# Nanobody edits against a HesB/YadR/YfhF family protein

The target is a HesB/YadR/YfhF family protein from Bacillaceae: MMFSITSPVVKLYKDELGLKQGDGLQLFCRYAGSESGLCIGVEKGKPTEEDYVQEIDGIHFYVKPHEVWFVEKMSMDYDDIDEQFTINLPSIA

The starting nanobody, numbered sequentially along its chain: EVQLVESGGGTVQPGGSLRLSCEVSGTTFEIKTMGWDRQAPGKQRELVATITSDGKTNYADSVKGRFAISRDKDKNTVYLEMNNLKPEDTAVYYCDVFIELYRNGLFIRSWGQGTQVTVSS

Backbone model:
């Protein structure tokens, strides 16, 4: 698999965006200024045949071909006890 | 669930004015950026204006000096004041938000359903 997103993270996206089973969620790269650098954003959408797709908990996370380098080996996790997100993004570590 | 509701669209004569509003609800997280895009029939969606949480604005060249974006910091509402409207401003106007979850670099972007603006020709 290209990237990993744990179920608690998927639940947060579902809650914030009102996602249903089978919905698509695009991962994209965005420059958020000199302090934050390159960041991951998500947006509802539908993948095309050319996109890389991973289904996680009924959601089709997808990445446009030219952005695969950005998310390769990325991981997202959420510890709901401490309310702590962990994002590992080796492409820009 | 984040919801965006646009209002204020309608039909106006050239040279007229309209004020669009967009109210954002269903989130407790800080909204980093709010903005407006538009899409005319048969054309690609284009950026119109954005405003950051600290009030910095950006405009498309085609609307500079005629449009003004603002936000109500207390109500998660963004406005677009459109003055000196031209037939080429006719489009569906969509608001959008960029929200940082948990202040840790996890962002979502969401769009409203749009409001029609028609400038008679």

Every structure and binding effect described here is predicted by computation rather than measured.

## N104->M

Binder N104, in CDR3, rests against target F85. Is N104->M tolerated without loss of predicted affinity?

Yes, predicted affinity is about unchanged. Methionine also meets F85, while binder F107 gains target R30 and binder L106 loses target M76. A longer, greasier side chain seems to offer no net benefit. The starting design remains the incumbent, the best design so far.

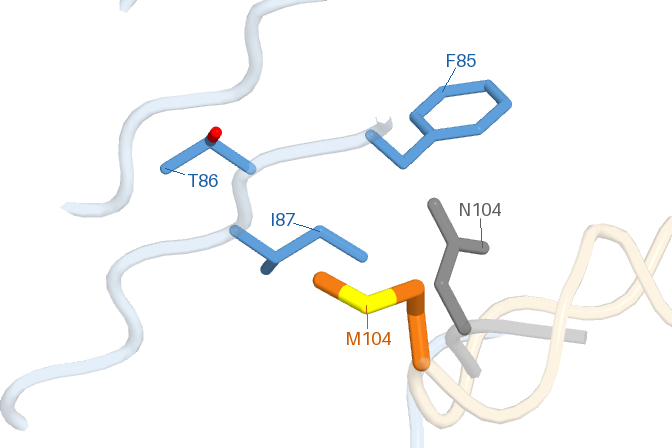
N104->M near target F85, T86 and I87, with the old side chain gray, the new one orange and target residues blue. These views use one predicted model apiece and draw its polar contacts as dashes; the discussion ignores those that don't recur across predictions.

## N104->T and R109->H

Binder N104 touches target F85, and R109, also in CDR3, makes a backbone hydrogen bond with target V42. If only variants that improve binding are worth keeping, does N104->T with R109->H qualify?

It qualifies: predicted binding goes up, making this the incumbent. T104 still touches F85. H109 keeps the backbone bond, lies against target F28 and E43, and hydrogen-bonds to E43 as binder W111 stops doing so. Histidine's compact, polar ring plausibly suits these aromatic and acidic neighbors, but neither edit can be credited alone.

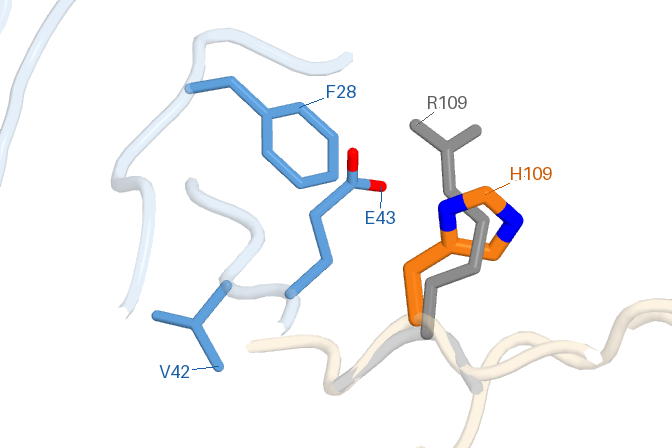
R109->H beside target F28, V42 and E43.

## I99->L

Binder I99, in CDR3, only grazes target E16. How does the I99->L variant bind compared with the incumbent?

It is predicted to bind more tightly and takes over. Leucine also just brushes E16, but binder L101 gains target L12 and F85, and binder I108 gains contact with target Y13. Moving the side chain's branch point may help the loop settle.

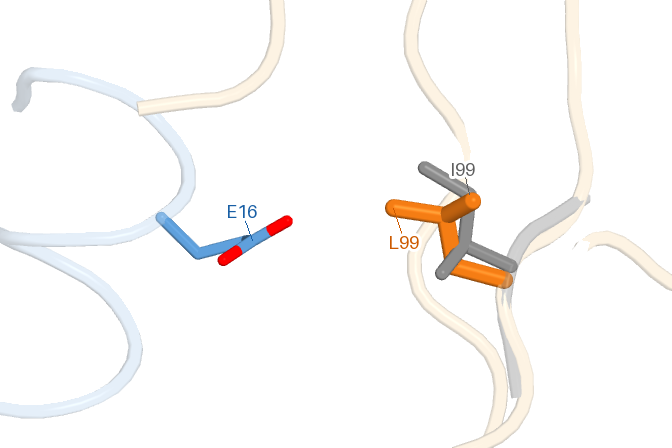
I99->L beside target E16.

## Y102->I

Binder Y102, in CDR3, lies against target Y78 and F85 and hydrogen-bonds to Y78. Would Y102->I compromise the binder's hold?

Yes, the predicted hold is far weaker, so the incumbent stands. Isoleucine makes no lasting target contact, and binder L101, L106 and H109 lose contacts too. It probably lacks the reach, flat ring and hydroxyl that suit this aromatic patch.

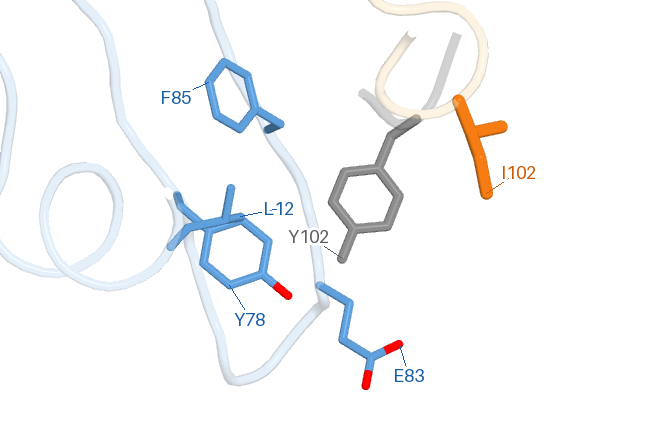
Y102->I near target L12, Y78, E83 and F85.

## L101->F

Binder L101, in CDR3, sits against target L12 and F85. Is L101->F tolerated without loss of affinity?

No, predicted affinity falls, and leucine stays. Phenylalanine keeps L12 but loses F85. Both side chains are hydrophobic, so the rigid ring's shape is the likely problem.

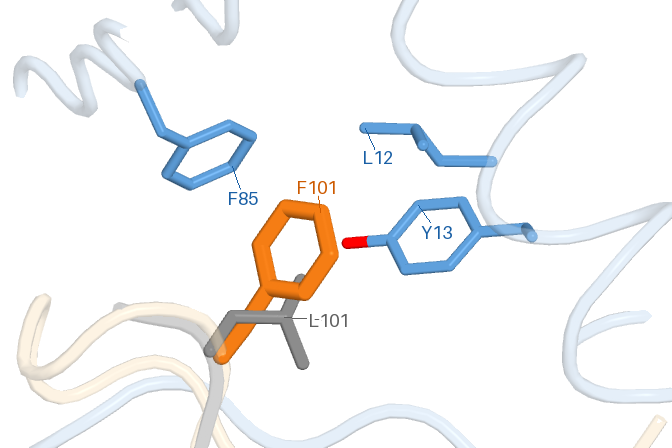
L101->F among target L12, Y13 and F85.

## S110->Y

Binder S110, in CDR3, has only a glancing contact with target L17. Does S110->Y make the cut as an improvement?

It does not: predicted binding drops sharply, and serine is retained. The variant cannot be reliably placed on the target, so its contacts offer no explanation. There may be too little room for tyrosine beside the target's helix.

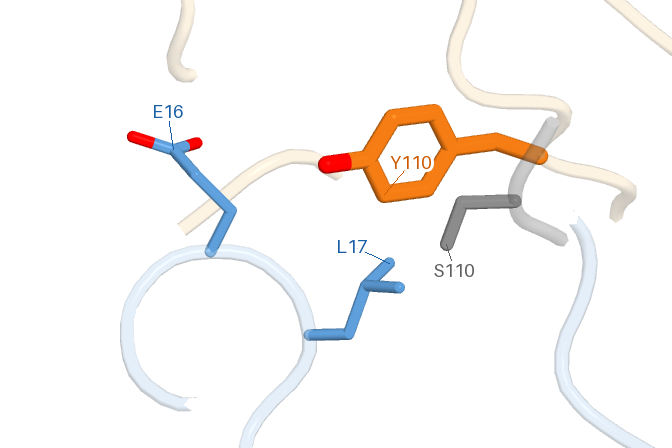
S110->Y near target E16 and L17.

## F98->W and I108->T

In CDR3, binder F98 leans on target F28 and R30, while I108 nestles among target Y13, E16, L17 and V42. How does a variant with F98->W and I108->T compare with the incumbent?

It is predicted to bind far more weakly, and both edits are dropped. No dependable bound arrangement emerges. A larger ring could crowd position 98, or threonine could leave the site around 108 underfilled; this variant cannot separate the two.

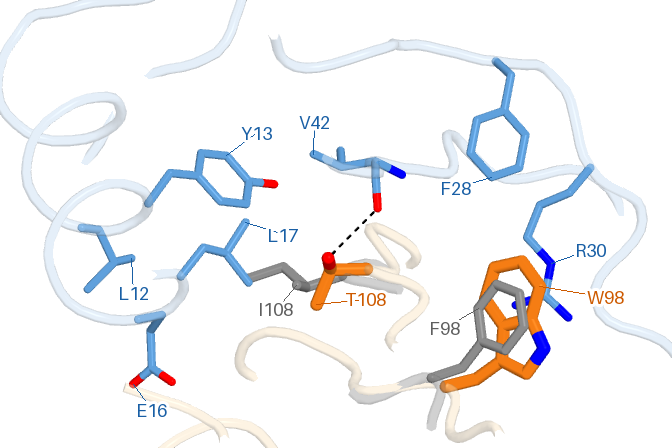
I108->T and F98->W with target Y13, E16, L17, F28, R30 and V42.

## F98->D

Binder F98 covers target F28 and R30, both on a strand. Would F98->D loosen the binder's grip?

Yes, the modelled grip weakens, so phenylalanine stays. Aspartate forms a salt bridge with R30 but abandons F28, and binder H109 loses its hydrogen bond to target E43. The charge pair apparently cannot replace a ring that contacts both an aromatic residue and an arginine.

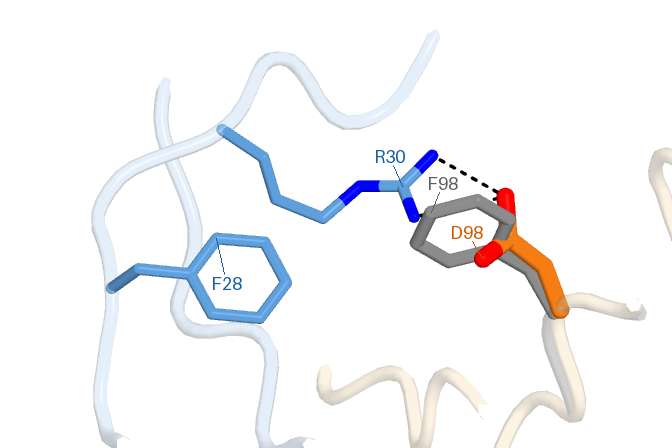
F98->D beside target F28 and R30.

## G26->S and Y102->H

Binder G26, in CDR1, skims target E16, while Y102 engages target Y78 and F85. Are G26->S and Y102->H tolerated together?

No, much predicted affinity is lost, and neither edit is kept. Neither new residue holds a steady target contact, and binder I108 loses E16. As with Y102->I, the aromatic patch is vacated, suggesting that histidine's smaller ring cannot stand in for tyrosine, though G26->S may share the blame.

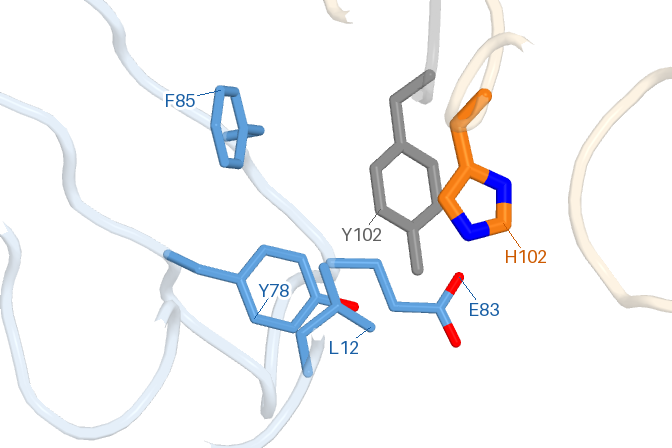
Y102->H near target L12, Y78, E83 and F85.

## H109->N

Binder H109 touches target F28, pairs with the backbone of target V42 and hydrogen-bonds to target E43. Does H109->N earn a place by improving binding?

No, predicted binding falls steeply, and histidine remains. Asparagine keeps F28 and the backbone pairing and draws close to target G41 and V42, but the E43 bond disappears. The binder shifts, and its framework residues E1 and V2 lose contacts around the target's helix. The shorter side chain may favor a poorer orientation.

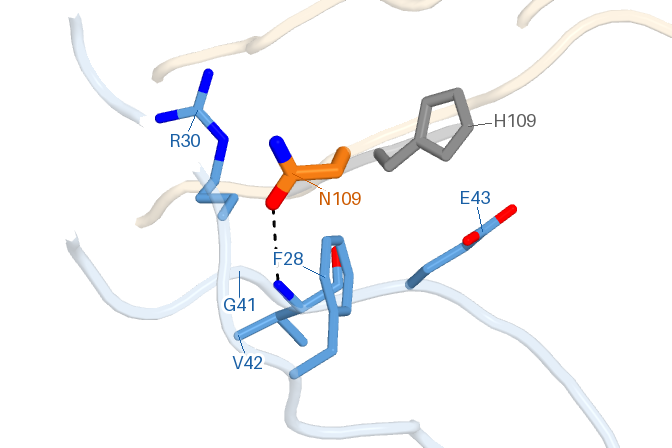
H109->N with target F28, R30, G41, V42 and E43.

## F107->A

Binder F107, in CDR3, contacts target R30, A32 and C39, and its backbone hydrogen-bonds with target I40 and V42. How does the F107->A variant compare with the incumbent?

It is predicted to bind more tightly and becomes the incumbent. Alanine keeps R30 and the backbone bonds while giving up A32 and C39, and binder L101 and L106 also shed contacts. These losses do not explain the gain. Perhaps backbone pairing is what matters here, and the ring was an awkward fit.

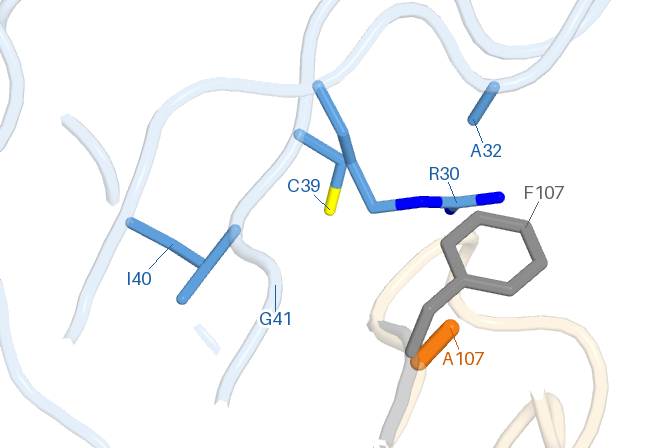
F107->A near target R30, A32, C39, I40 and G41.

## L99->K

Binder L99 now rests on target E16. Would L99->K compromise the hold on the target?

Yes, the predicted hold suffers badly, so leucine is kept. Lysine forms a salt bridge with E16, but binder F98 loses target F28. A branched hydrophobic residue may support the loop in a way that a long, charged one cannot.

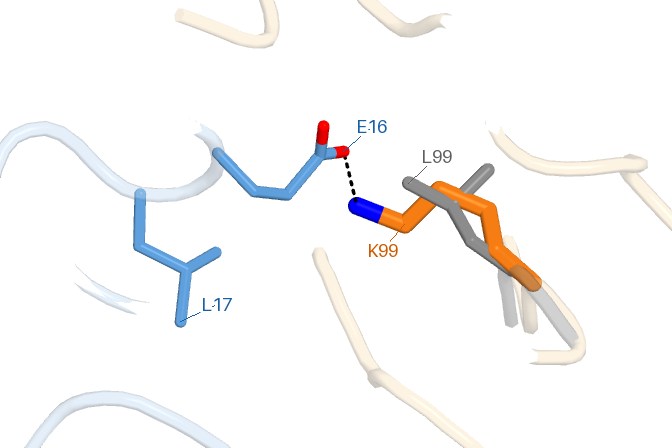
L99->K near target E16 and L17.

## I108->T

Binder I108 sits among target Y13, E16, L17 and V42. Is I108->T tolerated on its own?

No, predicted affinity drops heavily, and isoleucine stays. Again there is no reliable bound structure. Smaller, polar threonine probably serves this largely hydrophobic site poorly. This edit could account for the earlier result with F98->W, whose own effect remains unknown.

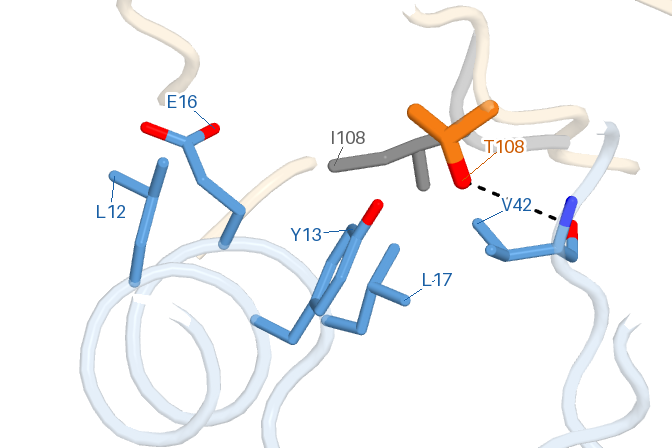
I108->T among target L12, Y13, E16, L17 and V42.

## L106->V

Binder L106, in CDR3, contacts target I40, M76, F85 and I87. Does L106->V qualify as an improvement?

It does: predicted binding rises, and the variant replaces the incumbent. Valine keeps F85 and I87 and trades I40 and M76 for target C39, while binder L101 gains target Y13. Valine favors an extended backbone, which may help this stretch lie along the target's strand.

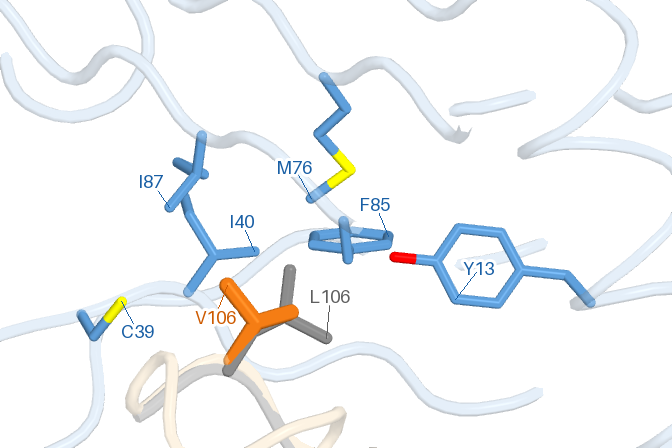
L106->V among target Y13, C39, I40, M76, F85 and I87.

## G105->V

Binder G105, in CDR3, hydrogen-bonds through its backbone to target R30. How does the G105->V variant bind relative to the incumbent?

It is predicted to bind more weakly, so glycine stays. Valine reaches target C39 and I87 and makes a backbone bond with target I40, but the R30 bond goes. Binder A107 also loses R30, and binder V106 swaps C39 for target M76. Glycine probably permits a turn that valine distorts.

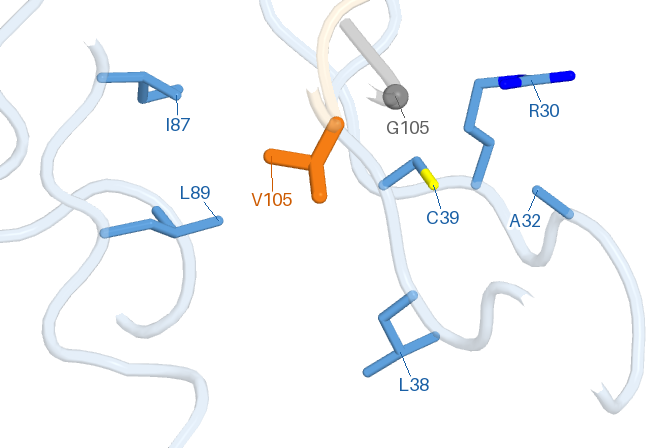
G105->V near target R30, A32, C39 and I87.

## I108->W

Binder I108 now touches Y13, E16 and L17 on the target's helix. Would I108->W weaken the binder's hold?

Yes, the predicted loss is large, and the incumbent stands. The variant finds no convincing placement on the target. Together with the threonine result, this suggests a site that needs a hydrophobic side chain of about isoleucine's size.

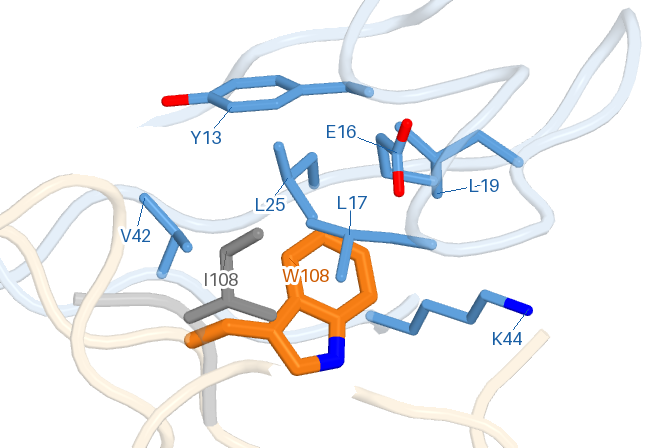
I108->W near target Y13, E16, L17 and V42.

## The resulting design

The best design carries I99->L, N104->T, L106->V, F107->A and R109->H. It has a confidently modelled interface and is predicted to bind far better than the start.

Its sequence: EVQLVESGGGTVQPGGSLRLSCEVSGTTFEIKTMGWDRQAPGKQRELVATITSDGKTNYADSVKGRFAISRDKDKNTVYLEMNNLKPEDTAVYYCDVFLELYRTGVAIHSWGQGTQVTVSS

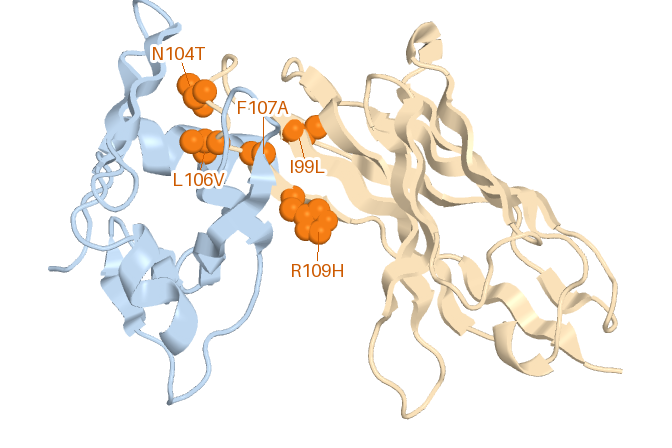
The whole final complex, with the target pale blue, the binder pale orange and side chains that differ from the start as orange spheres.

## What this target wants

The predictions favor a CDR3 that pairs its backbone with target I40 and V42 through binder positions 107 and 109. Alanine is preferred to phenylalanine at 107, and histidine at 109 reaches target E43. The binder's N-terminus and CDR1 add contacts around target E16.

Favored binder side chains are phenylalanine at 98 against target F28 and R30, tyrosine at 102 against target Y78 and F85, and isoleucine at 108 against the helix. Leucine suits 99 and 101, valine suits 106, and glycine suits 105, while 104 appears permissive.

The predictions argue against extra bulk at 101, 105, 108 and 110, a small polar residue at 108, asparagine at 109, and trading hydrophobic packing at 98 or 99 for a salt bridge.